Q: The target is the sulfurtransferase complex subunit TusB from a Thermoplasmata archaeon.

Target sequence: MNLLYQIKRSPYISRDLEHILIVAREGSHILLYQDAVLAAAVTEENRLWLERLTMAGVTPHVLDEDLRARGVTKLLDGIDVINYSGWVDLVAEFQPVSC

Starting minibinder: HHHHHSSSSSASIEEVLQAYRERLGPDSDIAALLEEFRSVDPDNVPEAVEVLSDLMEVVRRSGPDDEYLVAAITAFFRDFLARHYRREARRRQ

Co-folded model of the target and the binder:
């Protein structure tokens, strides 16, 4: 069963993404929600994390509700934008792990 | 086409709680999470989905998958979210 890493802390105060990149296996999924949606914004640092996720075969998702709540309007290409129904779909298919 | 009968998608949270208690016992973390969900404000969708995530994490970690329990919980949350999004659509008219 593939894992779903659920990340809620901002990349500016936590190294959750860095830790996941060390341990994640190919076929793993990541959900960015709450303040972690800031990792989906267009910045040089965030491009680097997305490249590393892609090379590791890890699929990133981001919660649309939290993007809107935080005013994140320019998103990196290649991140799957989902709503709460999409989150339920991920939890039904994969093993969730809170970070 | 693979069709699963809709019976698992119509299960109520009460049926889920009862099936769980009979199968795993009353002192498990799963029972506590199900009771917590019953007290969640129905307008607090973020909290409800976080409880779902915790519940599924525990259910799948507890040993062999109980496909009936997973399906019942999933069906319940899909219904819950469908009603939520319908209410939101009506409020914006």
């Amino acid at each position: 069963m593939n894992l779903l890493y659920q990340i809620k802390r901002s990349p500016y105060i936590s190294r959750d993404l860095e830790h996941i990149l060390i341990v994640a296996r190919e076929g793993s999924h990541i959900l960015l929600y709450q303040d972690a949606v800031l990792a989906a914004a267009v910045t040089e640092e965030n491009r680097l994390w997305l490249e590393r996720l892609t090379m590791a075969g890890v699929t990133p998702h981001v919660l649309d509700e939290d993007l809107r709540a935080r005013g994140v309007t320019k998103l990196l290409d290649g991140i799957d934008v989902i709503n709460y129904s999409g989150w339920v779909d991920l939890v039904a298919e994969f093993q969730p792990v809170s970070c | 086409h693979h069709h699963h009968h809709s019976s698992s998608s119509s299960a109520s949270i009460e049926e889920v709680l009862q099936a769980y208690r009979e199968r795993l016992g009353p002192d498990s973390d799963i029972a506590a999470l199900l009771e917590e969900f019953r007290s969640v404000d129905p307008d607090n969708v973020p909290e409800a989905v976080e409880v779902l995530s915790d519940l599924m994490e525990v259910v799948r970690r507890s040993g062999p998958d109980d496909e009936y329990l997973v399906a019942a919980i999933t069906a319940f949350f899909r219904d819950f979210l469908a009603r939520h999004y319908r209410r939101e659509a009506r409020r914006r008219q």

A: Every structure and binding effect described here is predicted, not measured.

Q: In the first trial, does the binder attach better after Glu57→Ile + Arg60→Met?

A: No, it is predicted to attach less well. Both swaps lie in the binder's third helix. Ile57 keeps the contact with the target's Pro96 and adds Ser98. Met60, however, cannot make arginine's hydrogen bonds to the target backbone at Val91, Ala92 and Phe94, a likely cost. The binder's Glu50 also loses its hydrogen bond to the target's Tyr33.

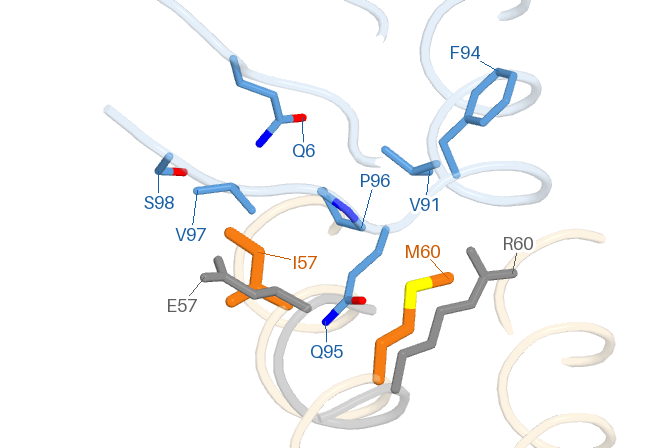
Arg60→Met + Glu57→Ile near the target's Phe94, Gln95 and Pro96, with old side chains gray, new ones orange and target residues blue. These views use one predicted model apiece and draw its polar contacts as dashes; the text counts only contacts that most of the models share.

Q: Does Glu50→Lys + Leu52→Tyr give the target a stronger partner than the starting design?

A: No, a far weaker one is predicted, with no reliable binding arrangement. In the starting design, Glu50 hydrogen-bonds to the target's Tyr33 and Gln34, while Leu52 rests on its Val88 and Val91. Lysine reverses a charge and tyrosine adds bulk, but this trial cannot separate their effects.

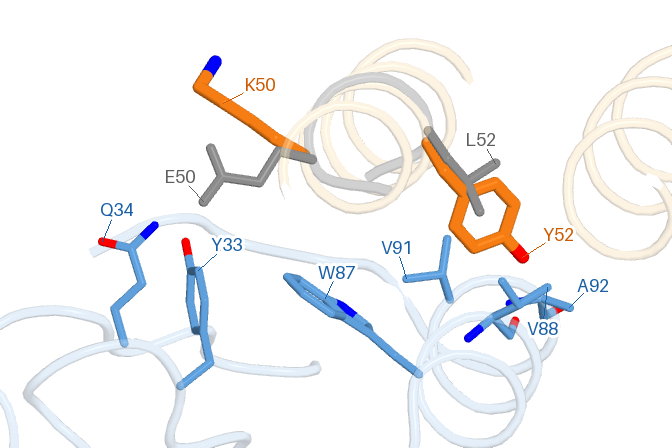
Leu52→Tyr + Glu50→Lys, laid onto the earlier design's pose, beside the target's Tyr33, Gln34, Val88 and Val91.

Q: Summarise what Glu50→Met + Asp54→Asn + Arg61→Gln does to binding.

A: Predicted binding is reduced. Met50 lies against the target's Tyr33 and Trp87, but gives up glutamate's hydrogen bonds to Tyr33 and Gln34. The other two swaps are peripheral, only grazing the target's Ser98 and Gln95. This suggests that nonpolar contact is a poor substitute for those bonds.

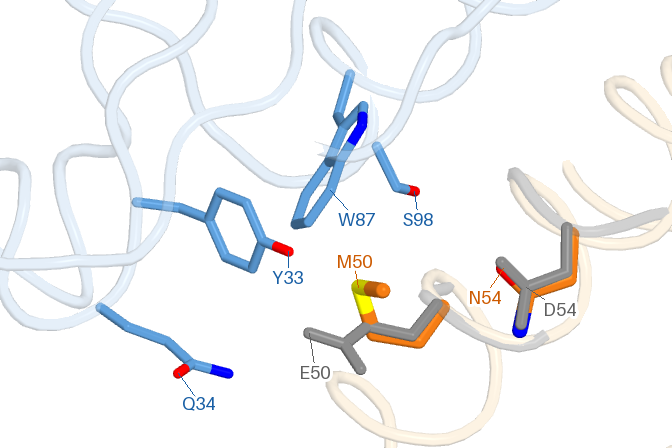
Glu50→Met + Asp54→Asn with the target's Tyr33, Gln34, Trp87 and Ser98.

Q: Is attachment better after Val45→Phe + Glu57→Ser + Tyr85→Asn?

A: No, it is modelled as much worse. Phe45 meets the target's Tyr84, as valine does, and Ser57 gains hydrogen bonds to the target's Gln95 and Pro96. In the binder's fourth helix, though, the shorter Asn85 loses tyrosine's hydrogen bond to the backbone of the target's Tyr84. That may contribute, though the contacts hardly explain so large a drop.

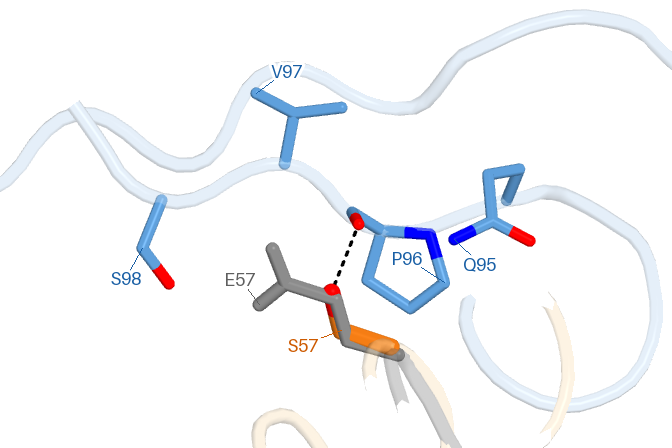
Glu57→Ser beside the target's Gln95, Pro96 and Ser98.

Q: Would Glu50→Arg + Ser53→Glu + Glu57→Asp make a stronger partner?

A: No, the prediction is a much weaker one that finds no settled position. The swaps reverse the charge facing the target's Tyr33 and Gln34, replace the small serine bonded to its Gln6 with a longer acid, and shorten the side chain on its Pro96. Disrupting neighbouring polar contacts is a plausible cause.

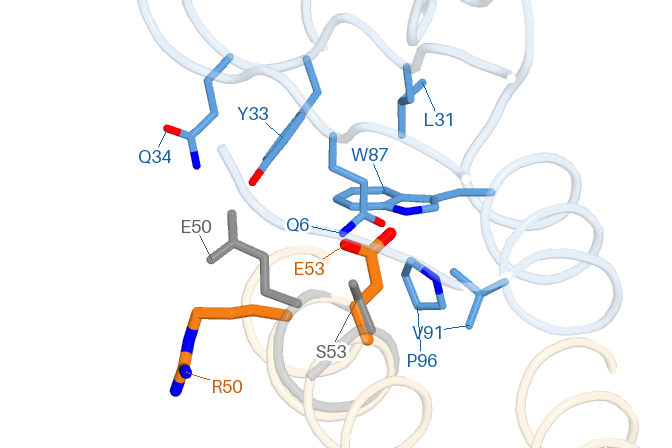
Ser53→Glu + Glu50→Arg, laid onto the earlier design's pose, near the target's Gln6, Tyr33 and Gln34.

Q: What is the binding consequence of Ser53→Leu + Met56→Phe + Leu81→His?

A: Computed binding is sharply reduced, and the binder's placement is uncertain. Leucine cannot make serine's hydrogen bond to the target's Gln6. Phenylalanine is stiffer than the methionine fitted against the target's Val91 and Pro96, and histidine brings polarity to a nonpolar contact with its Tyr84 and Val88. Any of these could hurt.

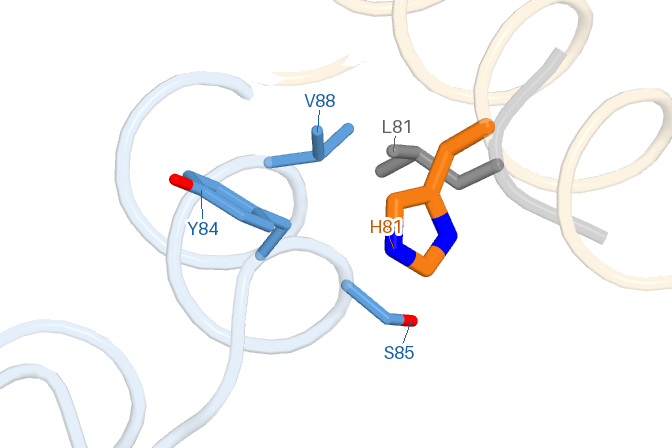
Leu81→His beside the target's Tyr84, Ser85 and Val88.

Q: Does the binder hold on better with Glu57→Ala + Arg60→Phe + Arg78→Asn + Leu81→Ile?

A: No, it is predicted to hold far less well, without a dependable docking position. The side chains facing the target's Pro96 and Val88 change shape, and both arginines go. Phe60 cannot hydrogen-bond to the target backbone, and neutral Asn78 cannot form the salt bridge to the target's Asp89. Losing a polar anchor on each helix may be too much.

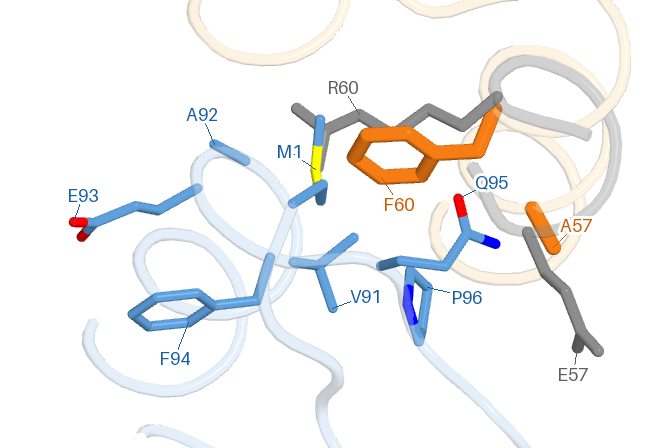
Arg60→Phe + Glu57→Ala, laid onto the earlier design's pose, near the target's Val91, Ala92, Phe94 and Pro96.

Q: Is Met56→Phe + Glu57→Ala + Tyr85→Phe a stronger partner than the best design so far?

A: No, it is expected to be far weaker, and no convincing complex emerges. Phe56 again puts a rigid ring where methionine meets the target's Val91 and Pro96, and Ala57 offers Pro96 less surface. Phe85 lacks the hydroxyl that bonds to the backbone of the target's Tyr84, so keeping the ring may not be enough.

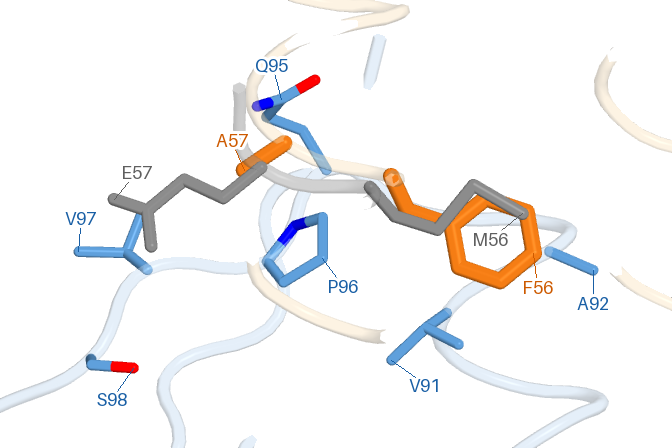
Met56→Phe + Glu57→Ala beside the target's Val91, Gln95 and Pro96.

Q: Sum up the effect of Val45→Leu + Glu50→Gln + Met56→Leu + Arg60→Glu.

A: Predicted binding falls steeply, leaving no trustworthy arrangement. The leucines reshape contacts with the target's Tyr84, Val91 and Pro96, and Gln50 removes a charge near its Tyr33. The harshest change chemically is Glu60, which offers a negative charge to backbone oxygens that need hydrogen-bond donors, though its share of the loss is unknown.

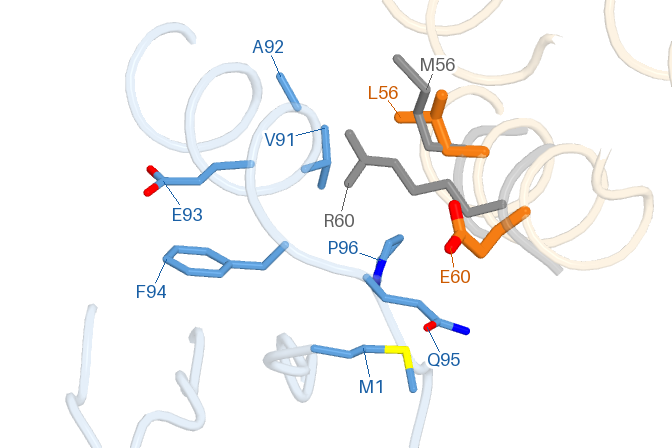
Arg60→Glu + Met56→Leu near the target's Val91, Ala92, Phe94 and Pro96.

Q: Does Leu81→Ile + Tyr85→Asn improve attachment?

A: No, modelled attachment is weaker. Ile81 stays on the target's Tyr84 but trades its Val88 for Ser85. Asn85 only brushes the target's Ser85 and loses the hydrogen bond to the Tyr84 backbone. Both trials with Asn85 lose that bond, which suggests asparagine is too short here.

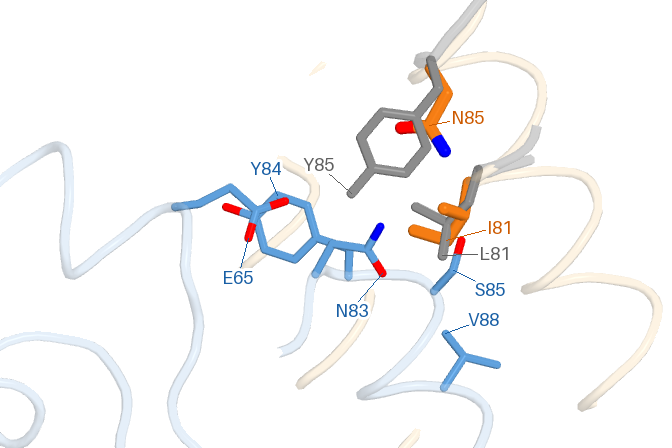
Leu81→Ile + Tyr85→Asn with the target's Tyr84, Ser85 and Val88.

Q: Does the target get a stronger partner from Val49→Phe + Met56→Trp?

A: No, a far weaker one is predicted, with no clear way of sitting on the target. Val49 nestles against the target's Tyr84 and Trp87, and Met56 against its Val91 and Pro96. Large rings at both sites probably hold the binder's third helix away from the surface.

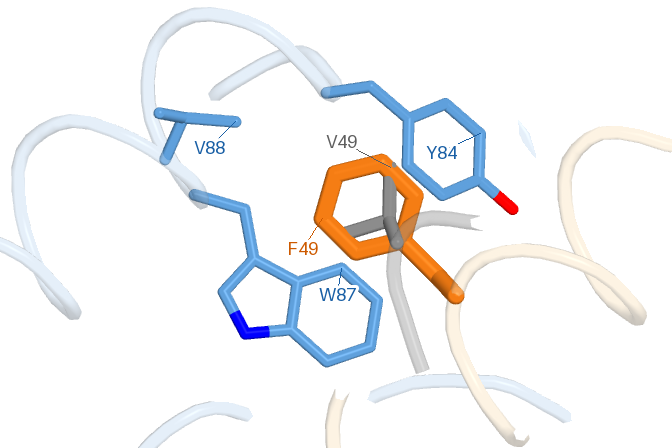
Val49→Phe beside the target's Tyr84, Trp87 and Val88.

Q: How does Phe77→Leu + Arg78→Pro affect binding?

A: Computed binding is greatly reduced, and the complex is poorly defined. Leu77 shrinks the side chain that covers the target's Val88. Pro78 removes the salt bridge to its Asp89, and proline also tends to break helices, so the binder's fourth helix may be distorted.

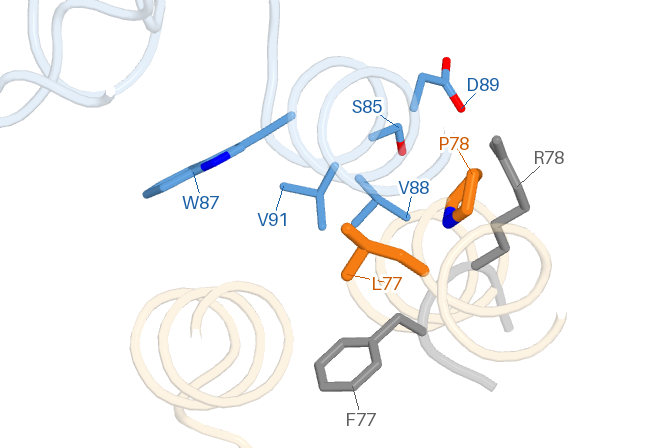
Arg78→Pro + Phe77→Leu, laid onto the earlier design's pose, near the target's Val88 and Asp89.

Q: Does the binder attach better after Pro46→Val + Val49→Tyr + Ser53→Met?

A: No, it is predicted to attach much less well, with no credible placement. Val46 replaces a proline touching the target's Tyr84, Tyr49 adds bulk against its Tyr84 and Trp87, and Met53 replaces the serine bonded to its Gln6. Crowding along this face of the helix is a reasonable guess.

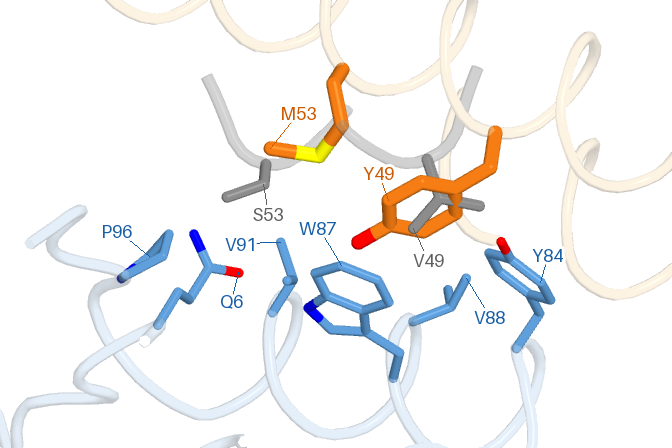
Val49→Tyr + Ser53→Met near the target's Gln6, Tyr84 and Trp87.

Q: Would Pro46→Leu + Arg60→Leu + Leu81→Phe be a stronger partner?

A: No, it is modelled as far weaker. Leu46 leaves the target's Tyr84 for its Tyr33 and Gln34, while the binder's Glu50 loses its hold on Tyr33. Leu60 still touches the target's Met1 and Gln95 but makes no backbone hydrogen bonds. Phe81 keeps leucine's contacts, and the binder's Thr74 picks up the target's Val88. The lost polar bonds seem the likeliest cost.

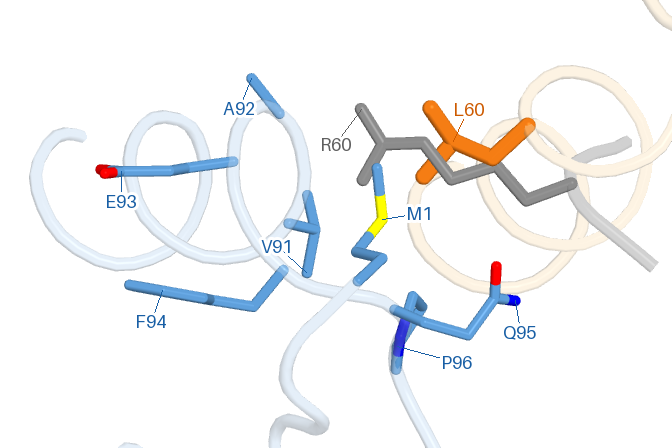
Arg60→Leu beside the target's Met1, Val91, Ala92, Phe94 and Gln95.

Q: Summarise the binding consequence of Pro46→Thr + His84→Tyr.

A: Predicted binding is enhanced. Where proline only rests on the target's Tyr84, Thr46 hydrogen-bonds to it and contacts the target's Tyr33, Gln34 and Trp87. A small hydroxyl-bearing side chain appears to suit this partly polar, aromatic patch. The binder's new Tyr84 also meets the target's Tyr84, whereas histidine has no lasting contact.

Elsewhere, the binder's Glu50 gains a salt bridge to the target's Lys8, and its Tyr85 a hydrogen bond to the target's Glu65. Either swap could be responsible for the gain, and both carry forward into the new best design so far.

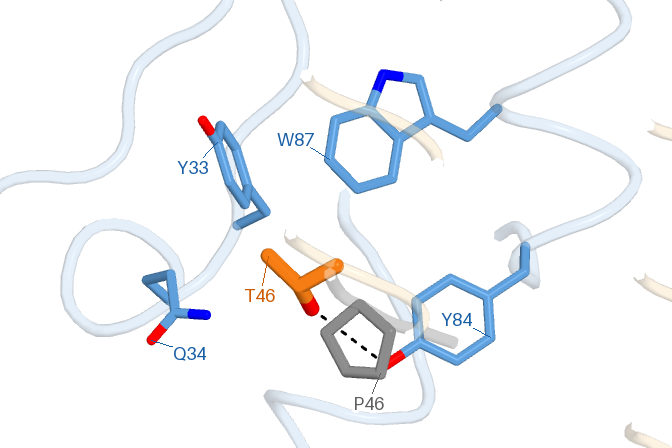
Pro46→Thr among the target's Tyr33, Gln34, Tyr84 and Trp87.

Q: On that design, does Ser53→Val + Glu57→Ser + Arg78→Glu improve attachment?

A: No, predicted attachment is weaker. Val53 touches the target's Gln6, Val91 and Pro96 but loses the hydrogen bond to Gln6, and Ser57 gives up an already faint contact. Glu78 replaces the salt bridge to the target's Asp89 with two negative charges close together, which probably repel.

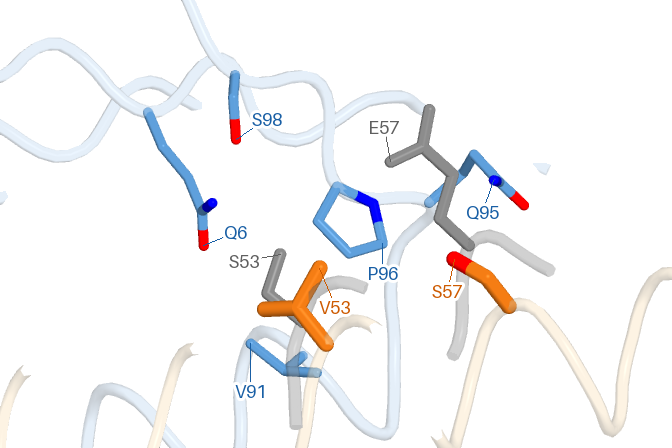
Ser53→Val + Glu57→Ser near the target's Gln6, Val91 and Pro96.

Q: Does Ala48→Ile + Leu52→Tyr + Leu81→Ile give a stronger partner than the best design so far?

A: Yes, a stronger partner is predicted, and all three swaps are kept. Position 48 makes no consistent target contact before or after. Tyr52 covers the target's Val88 and Val91, as leucine does, and Ile81 keeps its Tyr84 and Ser85 but leaves Val88. The binder's Tyr85 gains the target's Asn83, while its Ser53 and Phe77 lose contact with Pro96 and Val88, respectively.

These contacts do not explain the gain. Tyr52 and Ile81 both appear in earlier losing trials, so a combination's result is no verdict on each swap in it.

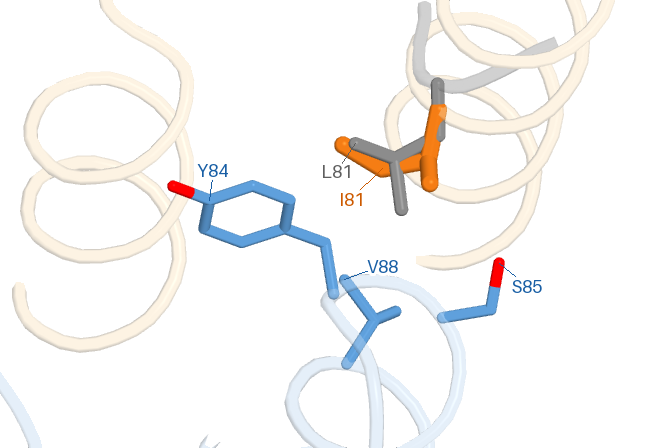
Leu81→Ile beside the target's Tyr84, Ser85 and Val88.

Q: What does Val45→Ala + Glu57→Val + Arg78→Lys + Arg83→Gly do to binding?

A: Computed binding is enhanced, and all four swaps are kept. Lys78 preserves the salt bridge to the target's Asp89, adds a hydrogen bond to its Ser85 and lies against its Val88. Val57 settles on the target's Pro96, which glutamate only skims. Ala45 still touches the target's Tyr84, and position 83 has no steady contact either way.

The binder's Thr46, Val49 and Thr74 also gain contacts with the target's Gln34, Tyr84 and Ala92, respectively. A closer overall fit may explain the improvement.

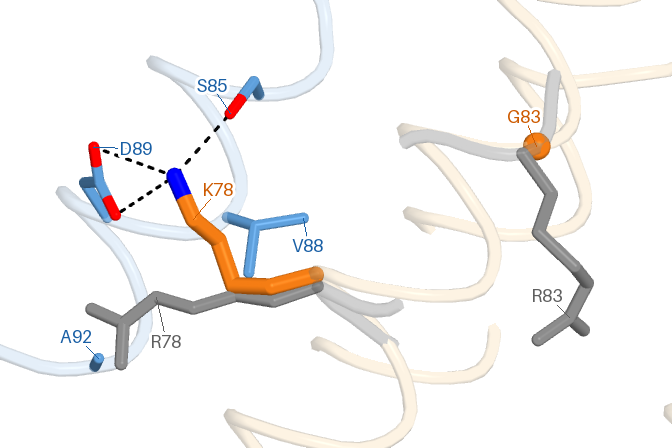
Arg78→Lys + Arg83→Gly with the target's Ser85, Val88 and Asp89.

Q: Which design comes out best overall?

A: This last one, which is predicted to bind far better than the start and has a confidently modelled interface. It carries Val45→Ala + Pro46→Thr + Ala48→Ile + Leu52→Tyr + Glu57→Val + Arg78→Lys + Leu81→Ile + Arg83→Gly + His84→Tyr.

Final sequence: HHHHHSSSSSASIEEVLQAYRERLGPDSDIAALLEEFRSVDPDNATEIVEVYSDLMVVVRRSGPDDEYLVAAITAFFKDFIAGYYRREARRRQ

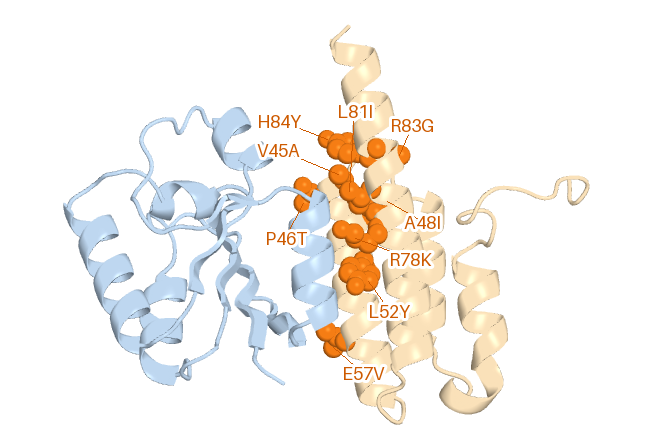
The final complex, with the target pale blue, the binder pale orange and side chains that differ from the start as orange spheres.

Q: What does this target want from a binder?

A: The predictions favor two helices covering the target's Tyr84, Trp87, Val88, Val91 and Pro96. On the binder, that means compact nonpolar side chains at 45, 49, 57 and 81, flexible methionine at 56, and room for tyrosine at 52 and 84.

They also favor polar anchors around that patch. The binder's Thr46 bonds to the target's Gln34 and Tyr84, Glu50 to Lys8 and Tyr33, and Ser53 to Gln6. Its Arg60 holds the target backbone at Val91, Ala92 and Phe94, a positive residue at 78 pairs with Asp89, and Tyr85 reaches Glu65 and the Tyr84 backbone.

The predictions disfavor replacing the binder's Glu50, Ser53, Arg60 or Tyr85, putting large rings at 49 or 56, and losing the positive charge at 78. Since every trial combines swaps, these are patterns across designs rather than isolated effects.